The target is a bacterial ABM domain-containing protein.

Target sequence: MSIWVILKSQVKSEKYDDLMGFLEKNLPRVRSFPGCFGVSVQRSSDDRTMLFQERWLSRSHHESYLESISQNGVMEALAGFLEKPPEILYLEDVDI

Starting antibody Fv, with heavy and light chains each numbered sequentially: VH: DVQLQESGPGLVKPSQSLSLTCSVTGYSRDTLVKDNWIRQFPGNKLEWMGYIDYIGKIGYNPSLKNRVSITRDTSKNQFFLKLNSVTAEDTARYYCTRSWFGFAYWGQGTLVTVSA VL: DIVMTQSQKFMSTSVGDRVSITCKASQNINTRVAWYQQKPGQSPKLLIYSASIRYTGVPDRFTGSGSGTDFTLTINNMKSEDLADYFCQQYYSLPYTFGAGTKLELK

Predicted starting complex, target first:
């Protein structure tokens, strides 16, 4: 069963534009990673909260992606834009 | 804010097991972090003992020779250290920590003395 | 195990000075180094990660530099509150390991 992955991030003061440039370069990599069905990105009006809503074939596919970006330095680069570690939720659809 | 607090017995007899609990408060949702145990010996030497990460993957310091186990109870927002077959050389201040890149959150530490 | 060597166990300094604390890794660890400050009776406090990235709330007089095997923590405009033990730590591979520490003392 495919799943939703929700990442909620708090962006460092004055880092929003730099983060947008980083994401423009890196989101295609996520979207093409095995098992990724899509990523949409939302922001709060003050540019301090950024939400990533992702659809994945399985939790293990997303965990493989996280391992990949931990090894190649992308995760560390992302951390430089954030106040603290992102919140993460693994969610299933509810049939209602 | 995230806060970590160690608890457990401060005195343990040789050959017995040391058991500690880390209680995490201040943030109720899962985050992309590792929960670690680190100890500091007399003389200030720091030793990383192991972690359990947000998906339940475990890593241990091989110097502990399989004496260590780390577990968690996500419903209580706690994680645990068990160290078997302790000796006087295991006397140290034990910290629980939370890391992403670097150990950003530390408990106050609890002194554990191993003595007859 | 990767050995992190802080060759200076003690350093004497004065308020206002620029102080550099060094750390050498026994192998190439890219930039996977963190620096910690510890004051007597307190837990370690994260200053720097990824060799050069300041943790949230750390004053900008603290800077980290280096890659590969040689790493430096620099304190510009030393303040009396900066007197502490400083530790480097690698997180390149398990087990994670710390340097033995460098104590800053006031002249």
């Amino acid at each position: 069963m495919s799943i939703w992955v929700i990442l909620k991030s708090q962006v460092k003061s004055e880092k929003y534009d730099d983060l947008m440039g980083f994401l423009e370069k890196n989101l295609p990599r996520v979207r093409s990673f095995p098992g990724c069905f899509g990523v949409s990105v939302q922001r709060s009006s003050d540019d301090r909260t950024m939400l990533f809503q992702e659809r994945w074939l399985s939790r293990s596919h997303h965990e493989s992606y996280l391992e990949s970006i931990s090894q190649n330095g992308v995760m560390e680069a992302l951390a430089g834009f954030l106040e603290k570690p992102p919140e993460i939720l693994y969610l299933e659809d509810v049939d209602i | 804010d995230v806060q970590l607090q160690e608890s457990g017995p401060g005195l343990v007899k040789p050959s017995q097991s040391l058991s500690l609990t880390c209680s995490v408060t201040g943030y109720s949702r899962d985050t992309l972090v590792k929960d670690n145990w680190i100890r500091q010996f007399p003389g200030n030497k720091l030793e990383w003992m192991g972690y359990i990460d947000y998906i339940g993957k475990i890593g241990y310091n091989p110097s502990l020779k399989n004496r260590v186990s780390i577990t968690r109870d996500t419903s209580k927002n706690q994680f645990f250290l068990k160290l078997n077959s302790v000796t006087a050389e295991d006397t140290a201040r034990y910290y629980c920590t939370r890391s992403w890149f670097g150990f950003a959150y530390w408990g106050q530490g609890t002194l554990v003395t191993v003595s007859a | 195990d990767i050995v992190m060597t802080q060759s200076q166990k003690f350093m004497s300094t004065s308020v206002g000075d620029r102080v550099s604390i060094t750390c050498k890794a026994s192998q190439n660890i890219n930039t996977r180094v963190a620096w910690y400050q510890q004051k007597p009776g307190q837990s370690p406090k994260l200053l720097i990660y990824s060799a050069s990235i300041r943790y949230t709330g750390v004053p900008d007089r603290f800077t980290g530099s280096g890659s590969g095997t040689d790493f430096t923590l620099t304190i510009n405009n030393m303040k009396s509150e900066d007197l502490a033990d400083y530790f480097c730590q690698q997180y390149y591979s398990l087990p994670y390991t710390f340097g033995a520490g460098t104590k800053l003392e006031l002249k």

All structures and effects on binding described here were computed, and none has been tested by experiment.

Step 1, heavy Trp100Phe + heavy Phe103Arg, was predicted to bind better and became the current lead. In CDR-H3, the smaller ring at 100 kept target Ala79, Lys84, Pro85 and Pro86 as partners but let go of Leu82. Heavy Phe103 had made no consistent contact, whereas the arginine hydrogen-bonded to the backbone of target Ala79 and Leu82, despite the like charge of Lys12 nearby. Those bonds may explain the gain, though neither mutation was tested alone. Light Tyr49 also gained a hydrogen bond to target Lys12, while light Arg32 lost its bond to target Ser70.

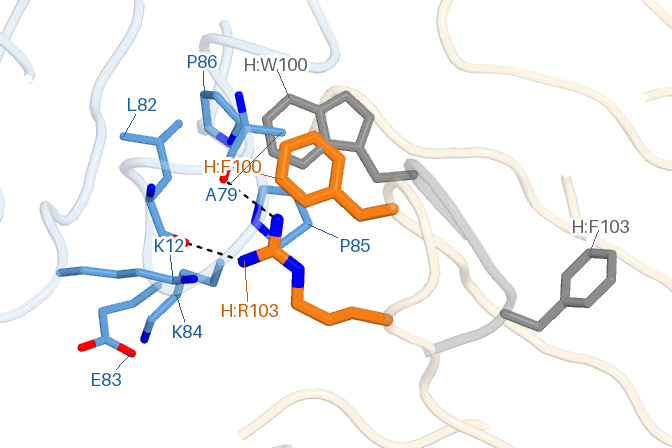
Heavy Trp100Phe + heavy Phe103Arg, with old side chains gray, new ones orange, and target residues including Lys12, Ala79, Leu82 and Pro85 blue. Here and below, any dashes link polar atoms that lie close in one sampled model; the text counts only contacts that most of the models share.

Step 2 introduced heavy Tyr54Phe + heavy Ile55Leu in CDR-H2. Predicted binding was far stronger, and both mutations were carried forward. Heavy Phe54 kept the tyrosine's contact with target Leu66 and added Met75, while heavy Leu55 reached target Glu67 as well as Glu63. Removing the hydroxyl plausibly suited the nonpolar patch, and leucine's different branching may have fitted the helix better. In CDR-H1, the backbone hydrogen bond to target Ile88 passed from heavy Asp30 to heavy Arg29.

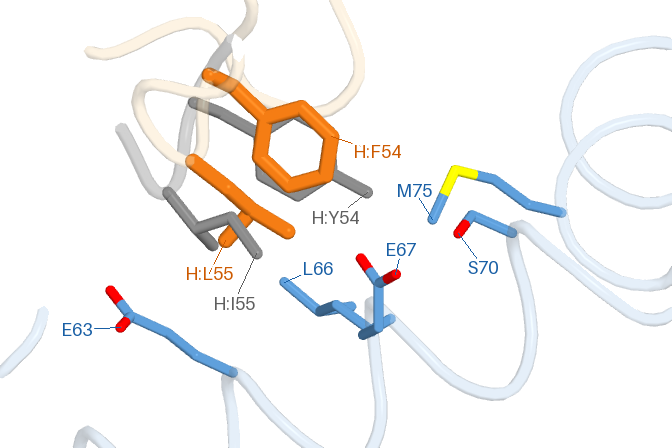
Heavy Tyr54Phe + heavy Ile55Leu beside target Glu63, Leu66, Glu67 and Met75.

Step 3, heavy Thr31Ser + heavy Tyr105Thr, was predicted to bind worse than the current lead. Heavy Thr31 had rested against target Pro86 and Ile88, with a backbone hydrogen bond to Pro86; serine only grazed this stretch. Heavy position 105 lost a marginal contact with target Lys84. The bond to target Ile88 reverted to heavy Asp30, suggesting that threonine's methyl group had helped seat CDR-H1.

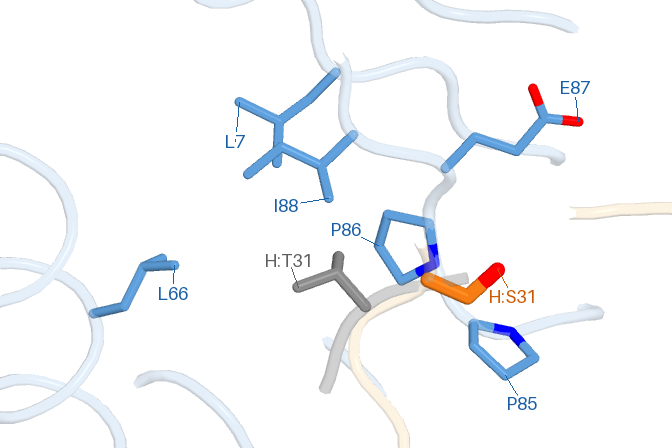
Heavy Thr31Ser with target Pro85, Pro86, Glu87 and Ile88.

With heavy Arg103Asn + heavy Tyr105Trp in step 4, the modelled interface deteriorated sharply. Asparagine, probably too short to span the gap, lost the arginine's hydrogen bonds to target Ala79 and Leu82. The tryptophan lay against target Pro85, but the antibody shifted its pose, and this added contact evidently did not compensate.

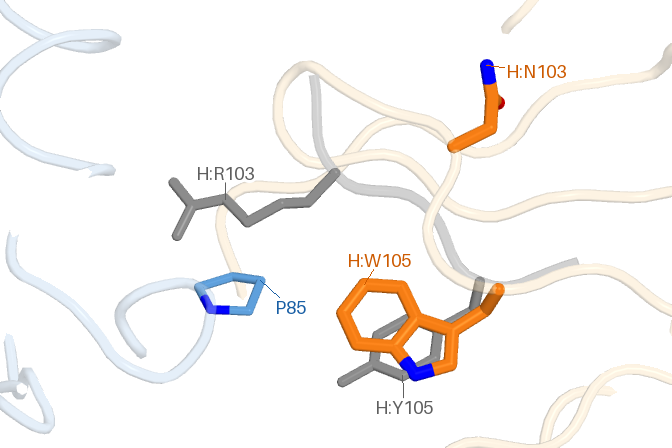
Heavy Arg103Asn + heavy Tyr105Trp near target Pro85, with the old binder laid onto the new pose.

Step 5 combined heavy Thr31Ser + heavy Phe101Asn and was predicted to bind much more weakly. The antibody could not be placed reliably, so its new contacts were unknown. In the current lead, heavy Phe101 covered target Met75, Glu76 and Ala79. A small polar amide would be a poor substitute on that helical surface, although the serine may have contributed too.

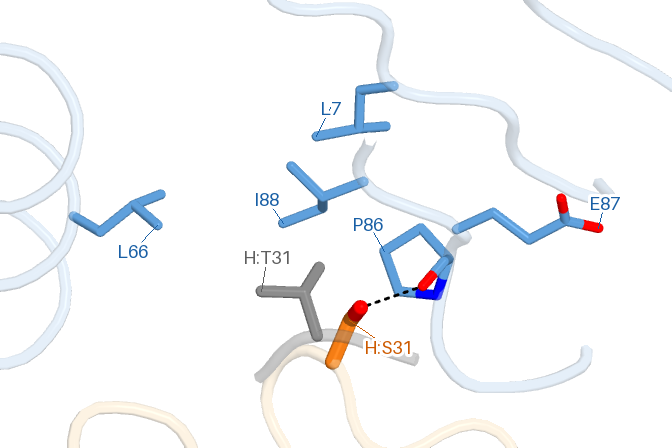
Heavy Thr31Ser shown with target Leu7, Leu66, Pro86, Glu87 and Ile88.

In step 6, heavy Ser28Glu + heavy Phe54Asn was predicted to be severely damaging. Neither residue at heavy position 28 engaged the target consistently. Heavy Asn54 only brushed target Leu66 and Ile88, where the ring had pressed against Leu66 and Met75, and heavy Thr31 lost its backbone bond to target Pro86. Reduced hydrophobic packing seemed the likeliest cause.

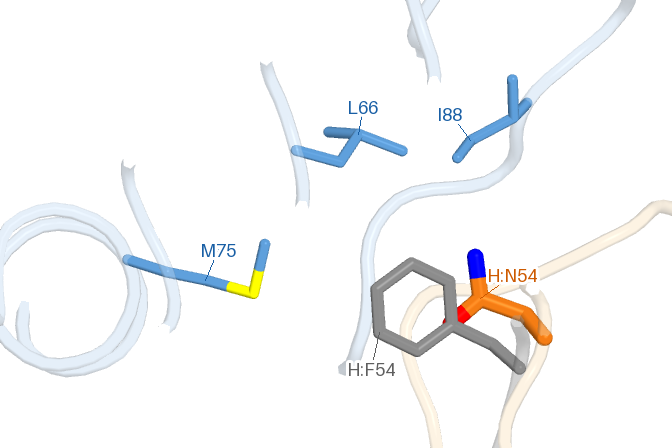
Heavy Phe54Asn among target Leu66, Met75 and Ile88.

Step 7 tested heavy Arg103Lys + light Thr56Val, and predicted binding was far weaker. Like arginine, the lysine bonded to the backbone of target Ala79 and Leu82 and sat near Lys12. The valine in CDR-L2 lost only a faint contact with target Glu83. These small differences did not explain so large a decline.

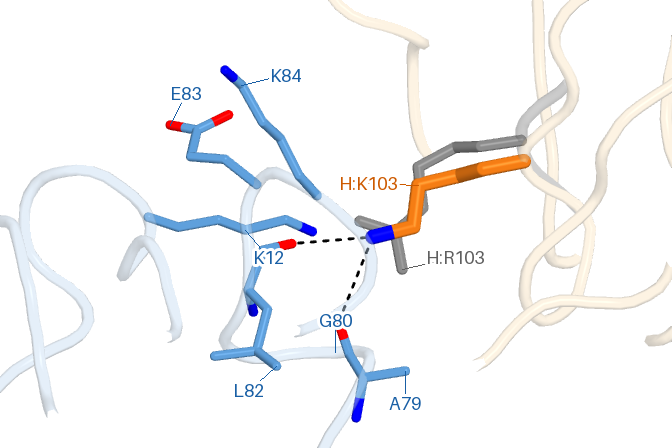
Heavy Arg103Lys with target Lys12, Ala79, Leu82 and Glu83.

Heavy Leu32Ile + heavy Arg103Phe, in step 8, was predicted to bind much worse. Phenylalanine has no side-chain hydrogen-bond donor, and the links to target Ala79 and Leu82 disappeared. Heavy Ile32 traded target Met75 for Ile88 and formed a backbone bond with Pro86 as the pose moved. A shift had also accompanied the loss of the arginine's bonds in step 4, so they may help orient the antibody.

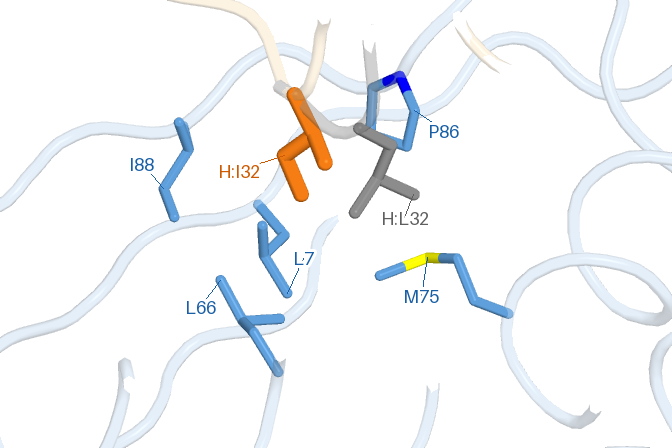
Heavy Leu32Ile beside target Met75, Pro86 and Ile88.

In step 9, heavy Phe101Leu + heavy Tyr105Glu made the modelled interface deteriorate greatly. Leucine retained target Met75 but no longer reached Glu76 or Ala79, and the glutamate lost the tyrosine's glancing contact with target Lys84. Hydrophobic character alone appeared insufficient at heavy position 101, where a flat ring covered more of the helix.

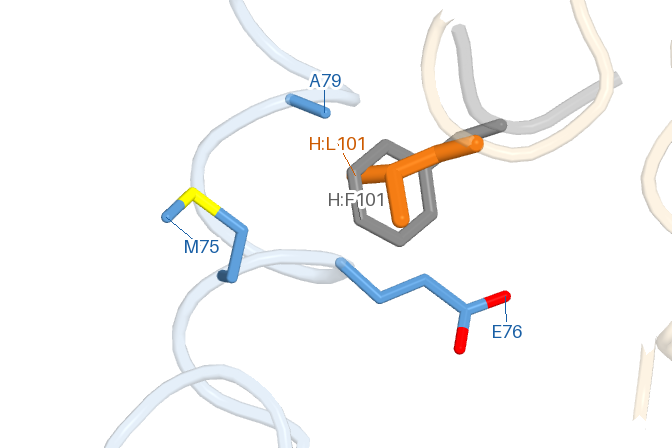
Heavy Phe101Leu with target Met75, Glu76 and Ala79.

Step 10, heavy Ser28Ala + heavy Phe101Tyr, was predicted to bind more weakly. Tyrosine preserved the ring's contacts with target Met75, Glu76 and Ala79, and the alanine just skimmed target Glu87. Heavy Thr31 lost its backbone bond to target Pro86. Either that rearrangement or the cost of burying a hydroxyl could have been responsible.

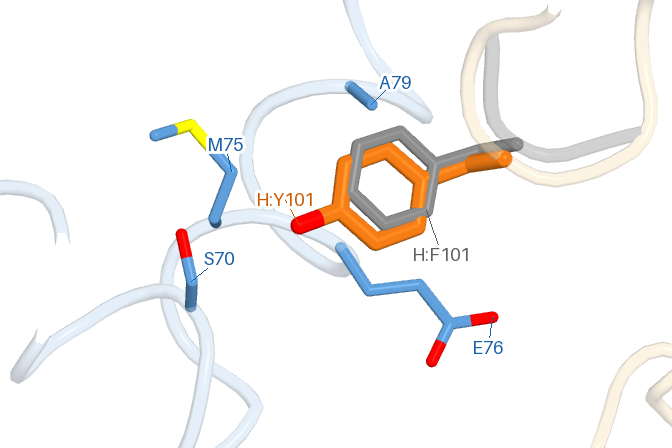
Heavy Phe101Tyr near target Ser70, Met75, Glu76 and Ala79.

For step 11, heavy Leu32Tyr + heavy Phe101Leu, predicted binding was much weaker. No dependable binding geometry emerged. Heavy Leu32 had sat against target Met75 and Pro86, and heavy Phe101 had also touched Met75, so enlarging one while shrinking the other may have upset the fit around that methionine.

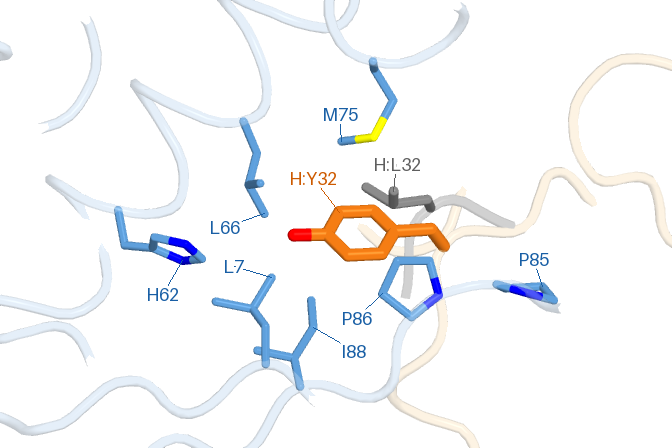
Heavy Leu32Tyr with target Leu7, His62, Leu66, Met75 and Pro86.

Step 12 paired heavy Thr31Pro + heavy Leu32Tyr and was predicted to be highly damaging. Proline, which lacks a backbone amide hydrogen, lost the threonine's bond to target Pro86 and leaned on Pro85 instead. The tyrosine bonded to the backbone of target Pro86 and still touched Met75, but heavy Phe54 lost target Met75 and heavy Leu55 lost target Glu67. A stiffer, bulkier CDR-H1 may have disturbed the packing of CDR-H2.

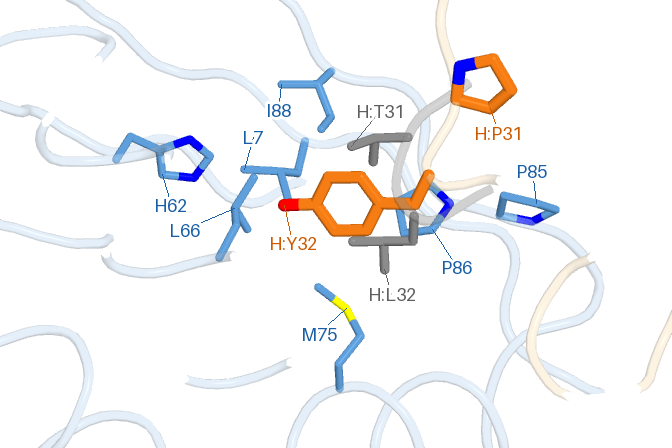
Heavy Thr31Pro + heavy Leu32Tyr beside target Met75, Pro85, Pro86 and Ile88.

In step 13, heavy Phe54Asp + heavy Phe101Ser was predicted to bind far worse. The antibody's position was too uncertain to assign contacts. Rings that had together covered target Leu66, Met75, Glu76 and Ala79 gave way to small polar groups, presumably removing much of the hydrophobic contact.

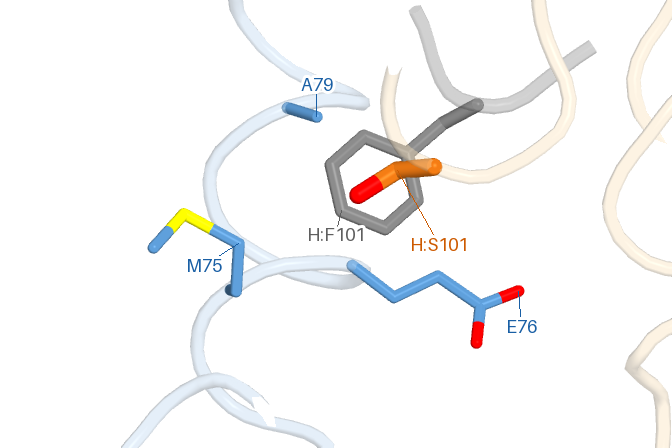
Heavy Phe101Ser with target Met75, Glu76 and Ala79.

Step 14, heavy Asp30Ser + light Tyr91Trp, was predicted to bind more tightly and became the current lead. In CDR-L3, light Tyr91 had hydrogen-bonded to target Glu76 in the starting design but had since disengaged; the larger tryptophan packed against that glutamate. Heavy Asp30 had contacted target Pro85, whereas serine only skirted Pro85, Pro86 and Ile88. The gain could have come from the indole's reach, from removing a negative charge near target Glu87, or from both.

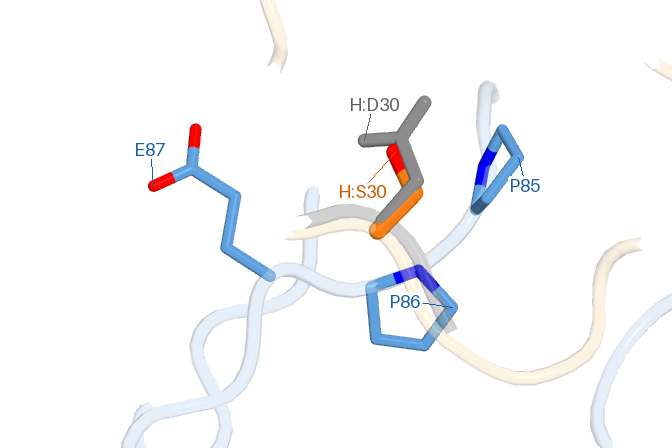
Heavy Asp30Ser next to target Pro85, Pro86 and Glu87.

With heavy Arg29Lys + heavy Phe100Gly in step 15, predicted binding was far weaker than for the new lead. The complex could not be modelled with confidence. In the lead, heavy Phe100 lay against target Ala79, Leu82, Lys84, Pro85 and Pro86, so glycine probably left a gap and loosened CDR-H3. Heavy Arg29 had bonded to target Ile88 through its backbone, which lysine could in principle also do.

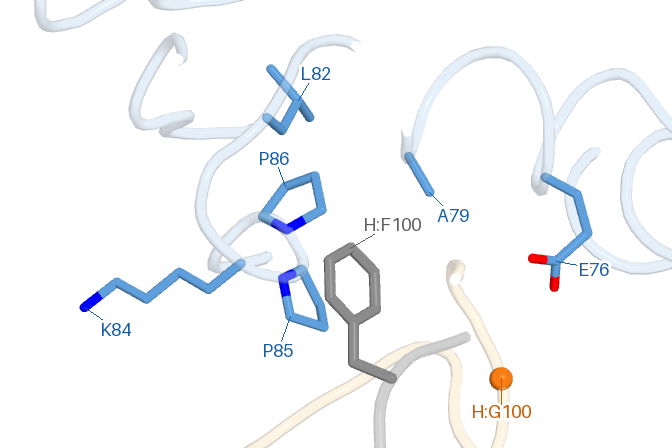
Heavy Phe100Gly among target Ala79, Leu82, Lys84, Pro85 and Pro86.

Step 16, heavy Ser30Asn + heavy Phe101Lys, was predicted to be very damaging, and it yielded no trustworthy placement. Heavy Ser30 had been only peripheral. The more plausible cause was therefore the exchange of a ring for a flexible, charged chain over target Met75 and Ala79, even with acidic Glu76 close by.

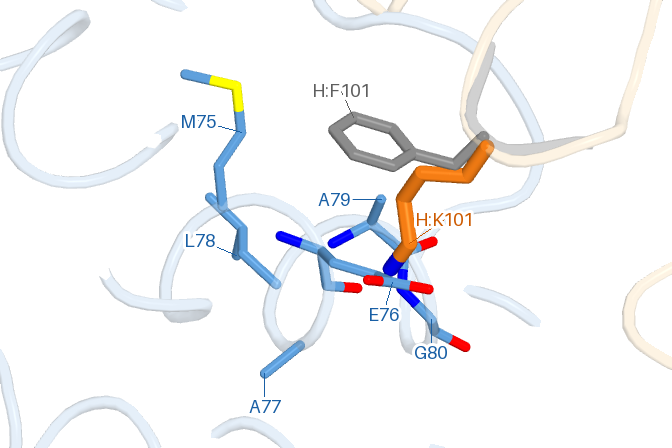
Heavy Phe101Lys laid onto the earlier design's pose, with target Met75 through Gly80.

In step 17, heavy Tyr27Phe + light Tyr49Phe was predicted to bind worse. Heavy Tyr27 had lain along target Lys84, Pro85 and Glu87 and hydrogen-bonded to the Pro85 backbone; phenylalanine held no lasting contact. At light position 49, in the framework, the hydrogen bond to target Lys12 dwindled to a slight touch. Both hydroxyls appeared useful, though their contributions could not be separated.

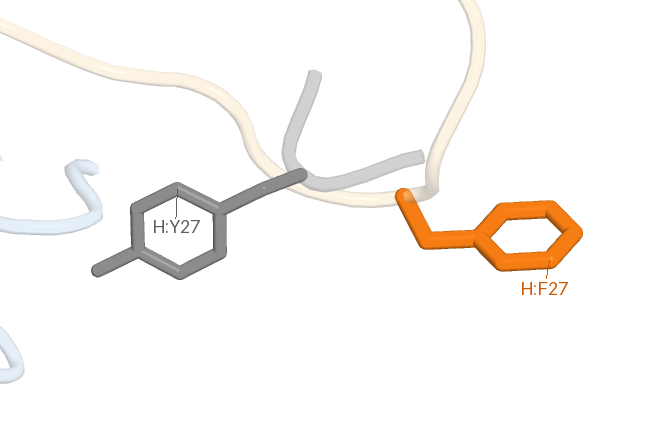
Heavy Tyr27Phe, with the old binder laid onto the new pose and no target residue close enough to draw.

Step 18 brought heavy Arg29Asn + heavy Phe100Pro, and predicted binding was much weaker. With no reliable arrangement of the complex, the fate of heavy Arg29's backbone bond to target Ile88 was unknown. Proline removed the aromatic ring facing target Ala79 and the following loop, and may also have distorted CDR-H3.

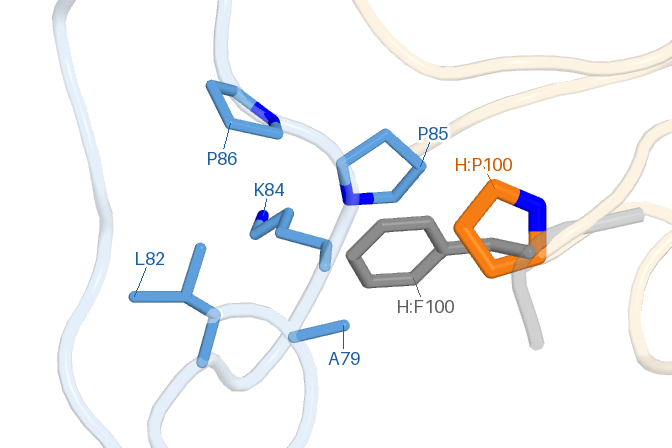
Heavy Phe100Pro laid onto the earlier design's pose, with target Ala79, Leu82, Lys84, Pro85 and Pro86.

The best design overall was the lead from step 14, carrying heavy Asp30Ser + Tyr54Phe + Ile55Leu + Trp100Phe + Phe103Arg and light Tyr91Trp. It was predicted to bind far better than the starting antibody, with a confidently modelled interface.

Final sequence: VH: DVQLQESGPGLVKPSQSLSLTCSVTGYSRSTLVKDNWIRQFPGNKLEWMGYIDFLGKIGYNPSLKNRVSITRDTSKNQFFLKLNSVTAEDTARYYCTRSFFGRAYWGQGTLVTVSA VL: DIVMTQSQKFMSTSVGDRVSITCKASQNINTRVAWYQQKPGQSPKLLIYSASIRYTGVPDRFTGSGSGTDFTLTINNMKSEDLADYFCQQWYSLPYTFGAGTKLELK

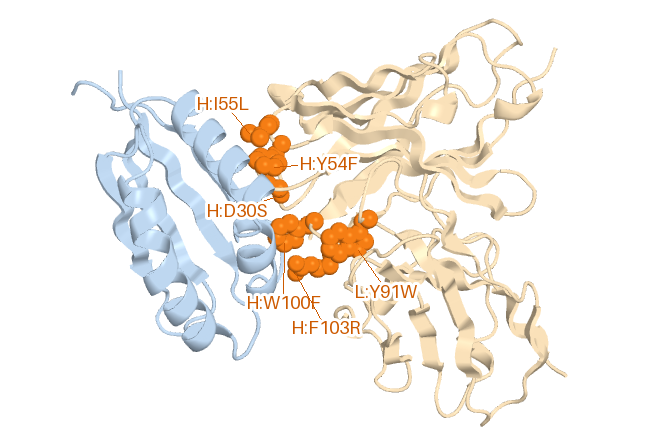
The whole final complex, with the target pale blue, the binder pale orange and side chains that differ from the start as orange spheres.

Because mutations always came in pairs, preferences at single positions remain inferences. The predictions favored a hydrophobic center built from phenylalanines: heavy 54 against target Leu66 and Met75, heavy 101 across target Met75, Glu76 and Ala79, and heavy 100 against target Ala79 and the loop from Leu82 to Pro86. Leucines at heavy 32 and 55 extended this packing, while heavy Arg29 and Thr31 paired with the backbone of target Ile88 and Pro86.

Around that center, the predictions favored hydrogen-bonding side chains: heavy Arg103 for the backbone of target Ala79 and Leu82, heavy Tyr27 for that of target Pro85, and light Tyr49 for target Lys12. They also favored a small neutral serine at heavy 30 together with tryptophan at light 91. Salt bridges from heavy Lys57 to target Glu67 and from light Arg32 to target Glu76 were present in the starting and final designs, but were never probed.

The changes to avoid, judging by the disfavored pairs, were removing the aromatic ring at heavy 54, 100 or 101, adding a hydroxyl at heavy 101, stripping it from heavy Tyr27 and light Tyr49, and reshaping heavy 31 or 32. Every pair that replaced heavy Arg103, even with lysine, was predicted to bind far more weakly.